Side-chain swaps in a minibinder against a MOSC domain protein

The target was a MOSC domain-containing protein from Chloroflexota, possibly just one domain of the full protein. Its site combined strands and loops rich in valine, isoleucine, leucine and proline with a phenylalanine on a helix and several polar side chains. Nothing here was measured in a binding experiment; all structures and outcomes came from a structure prediction model.

Target sequence: MREIGRIEFVQVQSDPLKATVDGVHIYLPTPLLHVESLKLTSDGIFGITTEGDEVIDAHHAHHPKSRHRGINGISLGFIHHYDAMRDRFGAHLVEGIAGENIIVRAFEDALPLNLGDTLYIRCQAGNLIQLDEVMVATPCNEFSRFCAGQDIQAAELKATLQFLGDGRRGYYATLNGPLCTIHPGDTLLSVD

Starting binder, 64 residues: MSRIVEVPVELLDPEIRKNAKKAFAYVFTINGKEYVFINYVDKKGRVRPAEANEEIKEFLEKAR

This is the structural model for those sequences.
Amino acid sequence: MREIGRIEFVQVQSDPLKATVDGVHIYLPTPLLHVESLKLTSDGIFGITTEGDEVIDAHHAHHPKSRHRGINGISLGFIHHYDAMRDRFGAHLVEGIAGENIIVRAFEDALPLNLGDTLYIRCQAGNLIQLDEVMVATPCNEFSRFCAGQDIQAAELKATLQFLGDGRRGYYATLNGPLCTIHPGDTLLSVD
Amino acid sequence: MSRIVEVPVELLDPEIRKNAKKAFAYVFTINGKEYVFINYVDKKGRVRPAEANEEIKEFLEKAR
């Protein structure tokens, strides 16, 4: 196994990050909540606050507004991808603004990323958590327009989707194994 | 015309301003009507909403 990076912070979407304004779907990142830890389940994620409260993530199968029924329930993003997004689109692309649950600072010697289908998280206690079905997250039109401008034309929207579609908008994964908890400072690993 | 504008944090409401590092206005024009949403990044790195008060609205008009 190869060490990829360290979890910098974790978060949940307390509500969906898309809204409808006068019949138009837009991206609004305001329901994001940094949490102390994540409880991972086969149905999705709960955030654990400083007070010990559980906050259900918007992609969890049982979230009242979930449109995904647990599909894409765990998401990862990388800080160096946010560096690239800021270079292209501007300072509004703060880390985690795309709503990924797990924000990773990759080690320099792990770049360029080659994640494969399986990842592991090594907790501080040394136990390993397996994540399967790792896939590149497909960027949506709403987030792409949030990045590049709401009024951009079709050609620029296509270029933005292509720029984001190579893993810069992040990754999805599925928990393989029992319910577990992860924290900032845990290590992300890939299979060699 | 839709746009994203960095907002000086001193224009945020007083209770928010002391904890804000950065602020952005996300401005939409939909069916001839303008909608304004404000986000700020707090000192702990959290993204939070803010009200588009009159000072911010005046700033956005000048920044057109």

The starting binder met the target mainly through its strands. Its Ile30, Tyr35 and Phe37 gathered around target Val21, its Tyr26 and Phe28 lay against target Phe146 and Gln150 respectively, and its Ile4 and Phe24 rested on target His92. Each new design made one swap in the best design so far.

Changing binder asparagine 31 to aspartate gave a design that ranked lower than the start. This loop asparagine had hydrogen bonded to target Asp22. An aspartate would put like charges close together, but the model could not place the variant reliably, so the cause remained uncertain. Asparagine stayed.

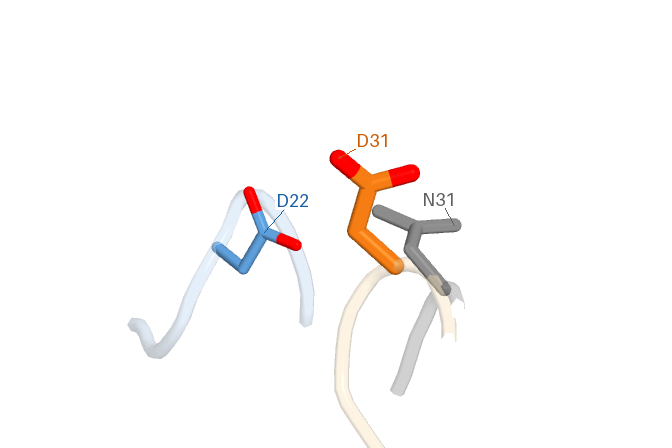
Asparagine 31 (gray) to aspartate (orange) beside target Asp22 (blue), with the variant laid onto the earlier design's pose. These views use one predicted model apiece and draw its polar contacts as dashes; the text follows the consensus of the predictions, so the two can differ.

Swapping asparagine 39 to phenylalanine, on the binder's third strand, brought a large predicted gain. The asparagine had only grazed target Pro29 and Thr30, whereas the ring settled against Pro29, Ile97 and Phe146. It probably filled a hydrophobic space that a small polar amide suited poorly. Binder Ile4 also reached target Phe146, binder Ile30 reached target Ile26, and binder Ser2 gained a hydrogen bond to the backbone of target Gln150. This became the best design so far.

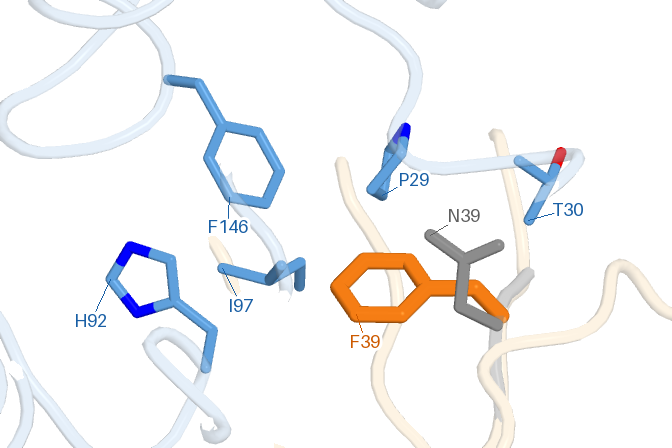
Asparagine 39 to phenylalanine, with target Pro29, Thr30, His92, Ile97 and Phe146.

With proline 49 changed to lysine on the fourth strand, the design ranked higher, and the swap was carried forward. The contacts did not explain why. Proline had rested on target Thr30, lysine hardly reached it, and binder Arg46 lost its contact with target His34. One possibility is that the strand benefited from losing proline, which restricts the backbone and lacks an amide hydrogen.

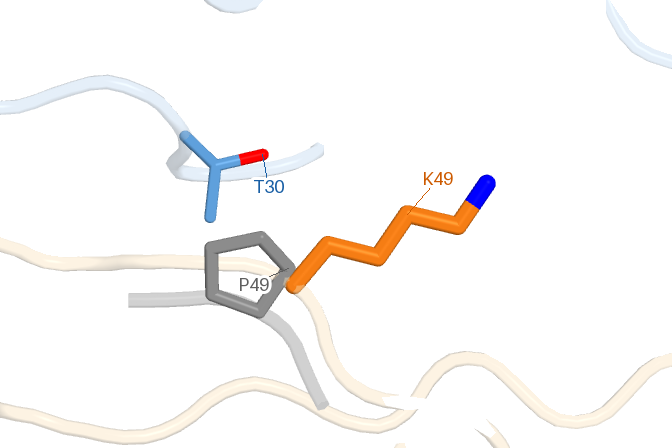
Proline 49 to lysine, next to target Thr30.

Changing tyrosine 35 to histidine on the third strand left the ranking about level with the best design so far. Both rings lay against target Val21, suggesting that the smaller, more polar one was enough for this contact. Tyrosine was retained.

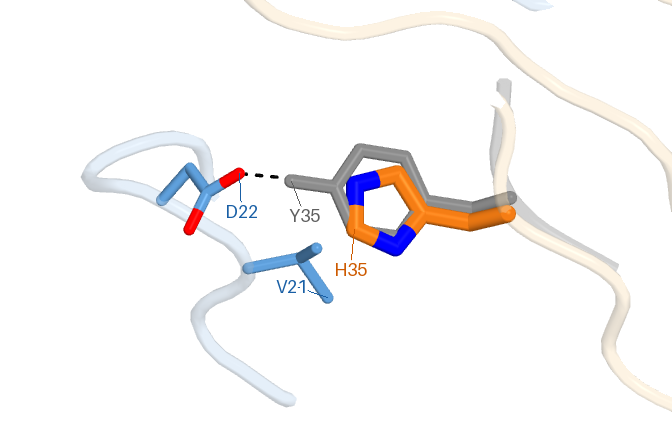
Tyrosine 35 to histidine, with target Val21 and Asp22.

The swap of glutamate 6 to lysine, on the first strand, was computed to be strongly unfavorable and was dropped. Glutamate had only brushed target Ala91, and lysine made no lasting contact. Elsewhere, binder Phe24 left target Val94, and binder Arg46 lost target Leu33 while gaining His34. The charge reversal may have acted indirectly, since the contacts at position 6 itself could not account for so large a loss.

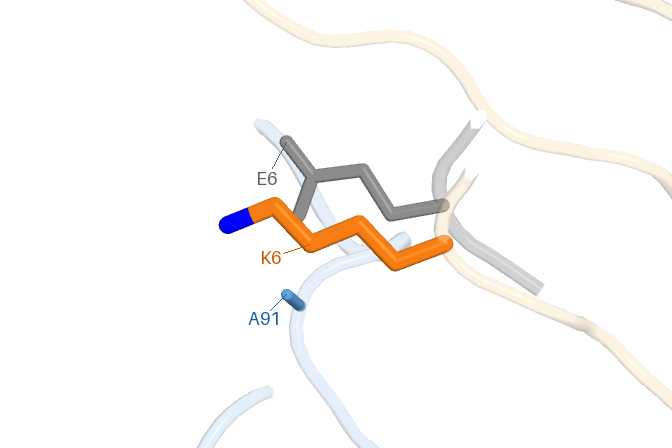
Glutamate 6 to lysine, near target Ala91.

Changing phenylalanine 24 to histidine on the second strand made the design much less likely to bind, by the model. Phenylalanine had covered target Ala91, His92 and Val94. Histidine kept the first two and even hydrogen bonded to their backbone, but it lost Val94, and binder Ser2 lost a hydrogen bond to target Asp151. The new bonds apparently did not repay the cost of taking a polar ring out of water and giving up hydrophobic contact. Phenylalanine stayed.

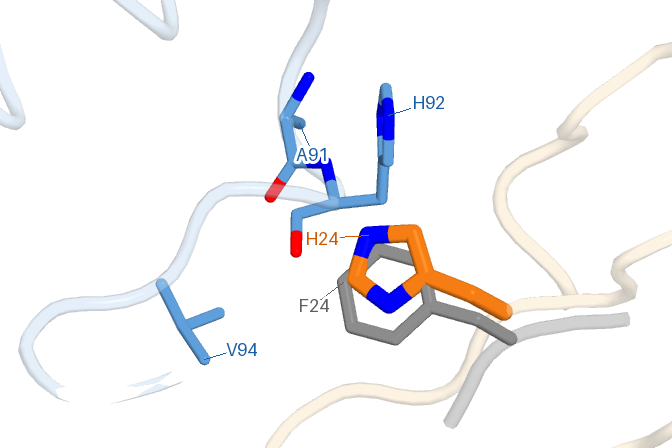
Phenylalanine 24 to histidine, with target Ala91, His92 and Val94.

The design taking phenylalanine 37 to glutamate, on the third strand, ranked far lower and was set aside. The ring had lain across target Leu28 and Pro29, while glutamate held only Leu28, and binder Ile30 came away from target Ile26. A carboxylate was probably a poor match for these nonpolar side chains, which offer nothing to balance its charge.

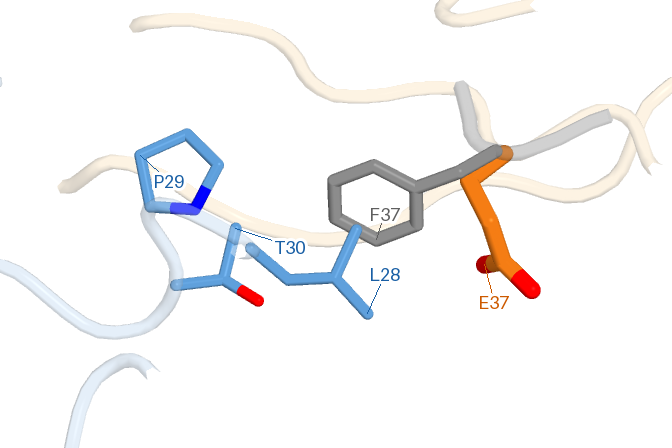
Phenylalanine 37 to glutamate, with target Leu28, Pro29 and Thr30.

Swapping tyrosine 26 to leucine on the second strand produced a large predicted loss. Tyrosine had pressed against target Phe146 and hydrogen bonded to Gln150, whereas leucine merely skimmed target Tyr27 and Leu28. Binder Ile4, Phe39 and Arg46 also lost their respective contacts with target Phe146, Pro29 and Leu33. Being hydrophobic seemed insufficient here without the reach and flat face of a ring, and tyrosine was kept.

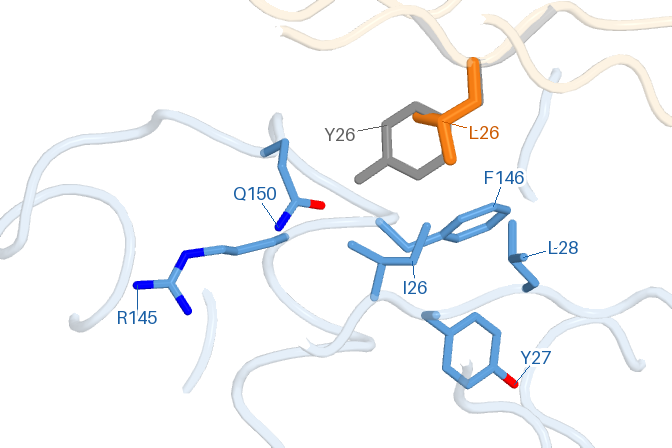
Tyrosine 26 to leucine, among target residues including Tyr27, Leu28, Phe146 and Gln150.

Changing isoleucine 30 to valine, also on the second strand, made little difference to the ranking. Valine, one carbon smaller, still met target Val21 and Val24 but no longer reached Ile26. Binder Asn31 gained a hydrogen bond to the backbone of target Asp22, while binder Arg46 lost target Leu33. These changes may have roughly cancelled, and isoleucine remained.

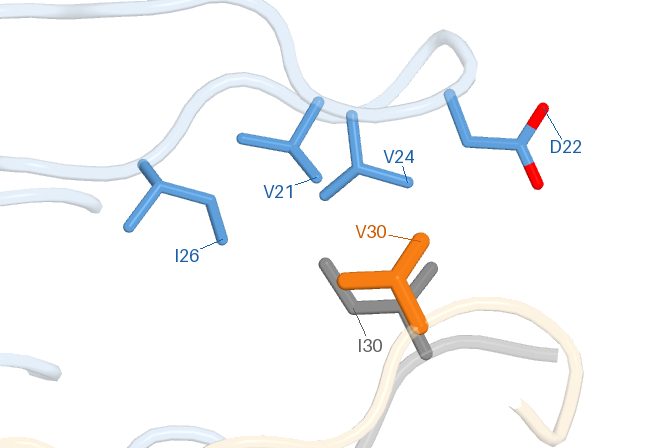
Isoleucine 30 to valine, with target Val21, Asp22, Val24 and Ile26.

With arginine 46 changed to lysine on the fourth strand, the design was expected to be a much weaker binder and was not kept. Arginine had lain along target Leu32 and Leu33, whereas lysine leaned on His34. Binder Lys49 gained contact with target Thr30, but binder Phe24, Phe39 and Val47 lost target Val94, Pro29 and Leu32 respectively. Preserving the positive charge was not enough, and the scattered losses suggested a looser fit overall.

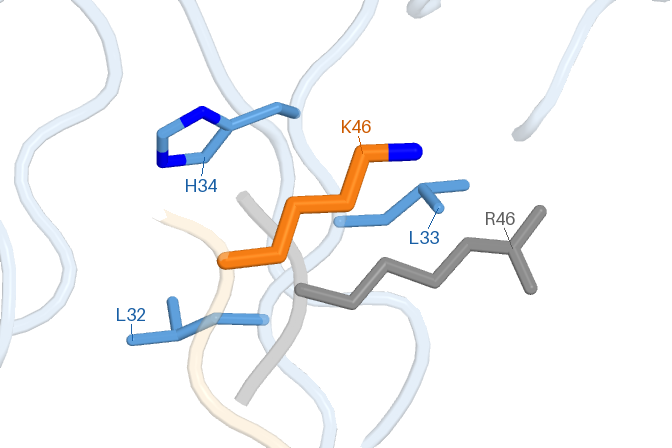
Arginine 46 to lysine, with target Leu32, Leu33 and His34.

The swap of glutamate 6 to aspartate ranked lower, so glutamate stayed. Either acid made only glancing contact with target Ala91, but the surroundings shifted. Among other changes, binder Phe24 traded target Ala91 and Val94 for Phe146, and binder Ile4 lost that same phenylalanine. Together with the lysine result, this hinted that both length and charge mattered at position 6, perhaps by positioning nearby binder residues.

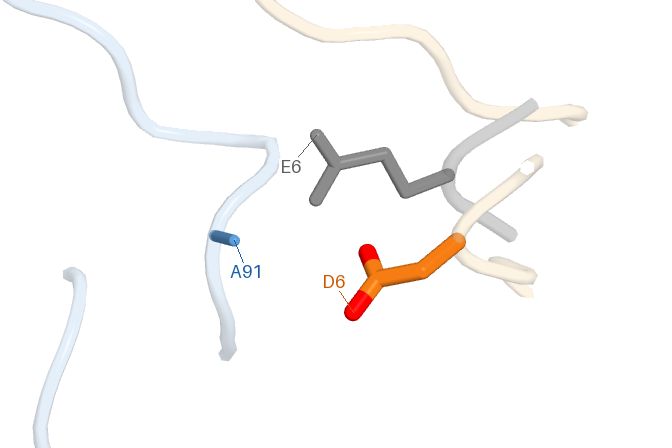
Glutamate 6 to aspartate, near target Ala91.

Changing arginine 46 to asparagine was computed to be strongly favorable, and this became the best design so far. Asparagine gave up target Leu32, stayed against Leu33 and formed a hydrogen bond to the backbone of His34, while binder Val47 lost contact with target Pro29. A short amide can pair with an exposed strand backbone while sacrificing less flexibility than arginine or lysine, which may be why it ranked above both.

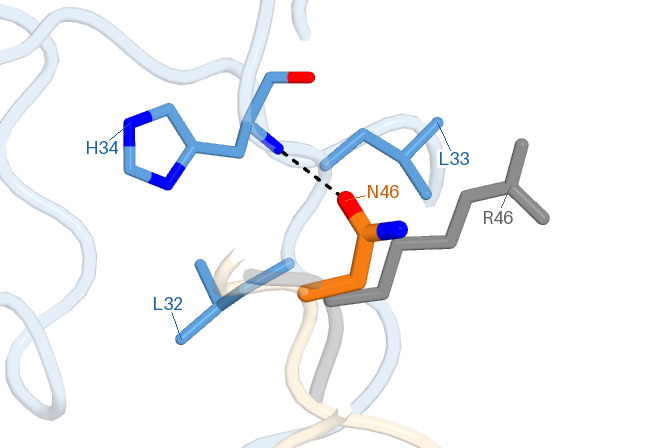
Arginine 46 to asparagine, with target Leu32, Leu33 and His34.

Swapping tyrosine 26 to phenylalanine was predicted to be about neutral and was not adopted. The ring stayed on target Leu28 and Phe146, added Ile26, and touched Gln150 without the former hydrogen bond. Binder Phe28 meanwhile lost its own contact with that glutamine. Set beside the leucine design, this suggested that the aromatic ring mattered more than the hydroxyl.

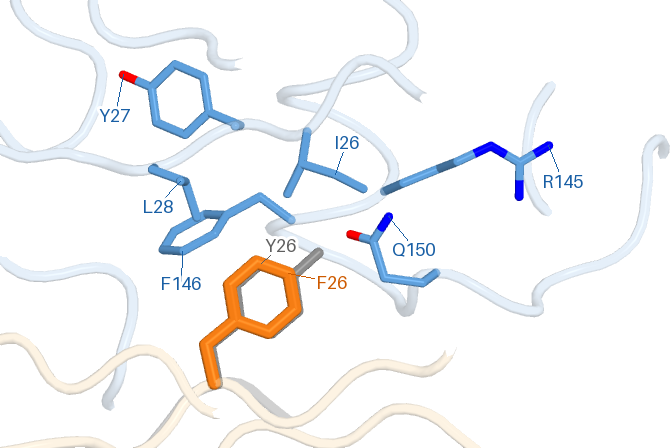
Tyrosine 26 to phenylalanine, among target residues including Ile26, Leu28, Phe146 and Gln150.

The design taking valine 47 to isoleucine, on the fourth strand, ranked about the same. Both residues made a backbone-to-backbone hydrogen bond with target Leu32 and nestled against Leu32 and Ile97. Binder Phe39 picked up target Ile97 as well, with no clear benefit. Either beta-branched side chain seemed to suit this strand pairing, and valine stayed.

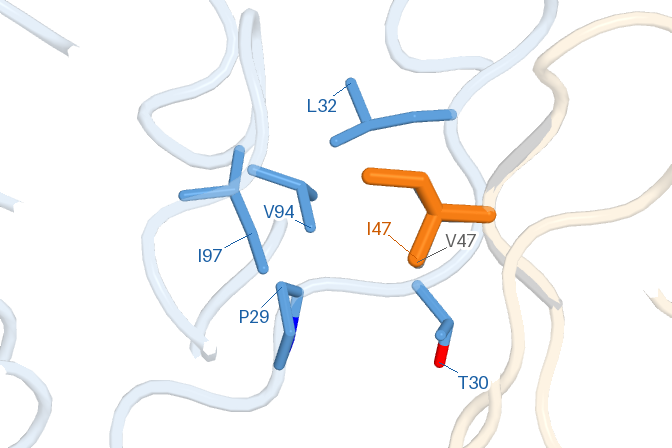
Valine 47 to isoleucine, with target Pro29, Thr30, Leu32, Val94 and Ile97.

Asparagine 31 to aspartate came up again, now alongside Phe39, Asn46 and Lys49, and the ranking was essentially unchanged. The hydrogen bond to target Asp22 disappeared, aspartate found no stable partner, and binder Ile30 lost target Ile26. That bond appeared dispensable here, perhaps because contacts gained since the start now held the pose. Asparagine was retained.

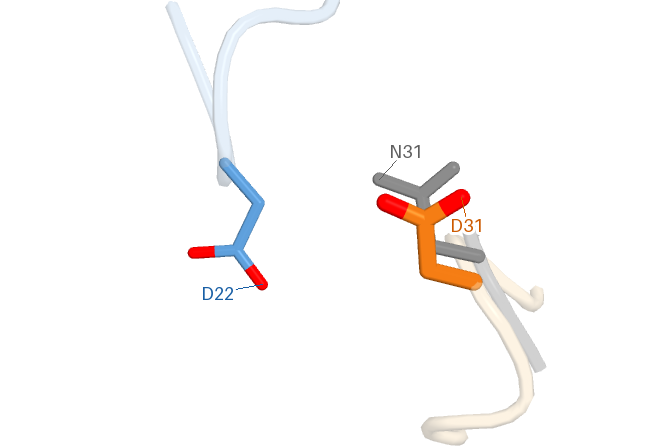
Asparagine 31 to aspartate, beside target Asp22.

Changing lysine 49 to histidine gave neither a predicted gain nor a loss, and lysine stayed. Histidine sat against target Thr30, which lysine had scarcely touched. Proline had also made that contact, so reaching Thr30 from this position seemed to count for little.

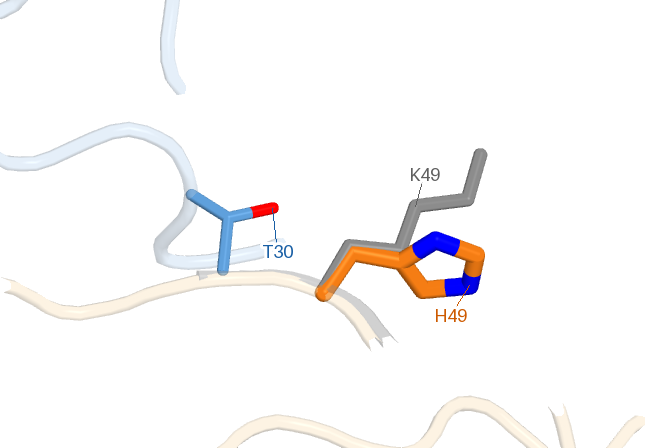
Lysine 49 to histidine, next to target Thr30.

The best design overall carried three swaps: asparagine 39 to phenylalanine, proline 49 to lysine and arginine 46 to asparagine. It ranked far higher than the start, and the model was confident in its interface.

Final sequence: MSRIVEVPVELLDPEIRKNAKKAFAYVFTINGKEYVFIFYVDKKGNVRKAEANEEIKEFLEKAR

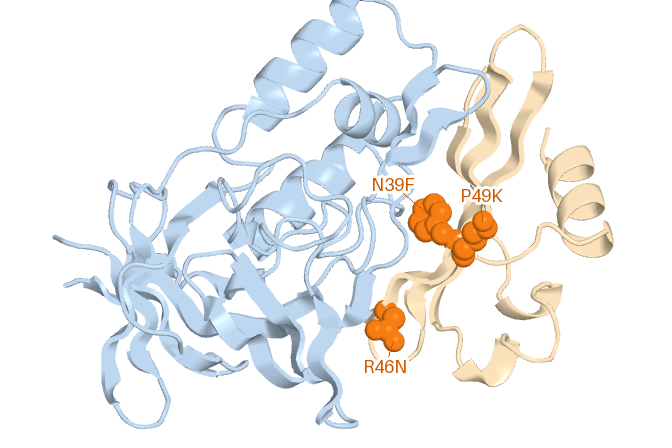
The final complex, with the target in pale blue, the binder in pale orange and the side chains that differ from the start as orange spheres.

For this target, the predictions favored binder strands with an aromatic face. That meant phenylalanine at 24 against target Ala91, His92 and Val94, tyrosine or phenylalanine at 26 against target Phe146, phenylalanine at 37 over target Leu28 and Pro29, and phenylalanine at 39 bridging target Pro29 and Phe146. Along the target strand from Leu32 to His34, they favored backbone hydrogen bonds, with asparagine at binder position 46 and valine or isoleucine at 47.

The model tolerated valine at binder position 30 and histidine at 35, and accepted lysine or histidine in place of the less favored proline at 49. Aspartate at 31 was tolerated only in the improved design. The predictions argued against histidine at 24, leucine at 26 and glutamate at 37, and against assuming that a same-charge swap is safe, as lysine at 46 showed. They also favored leaving binder Glu6 alone, even though it hardly met the target.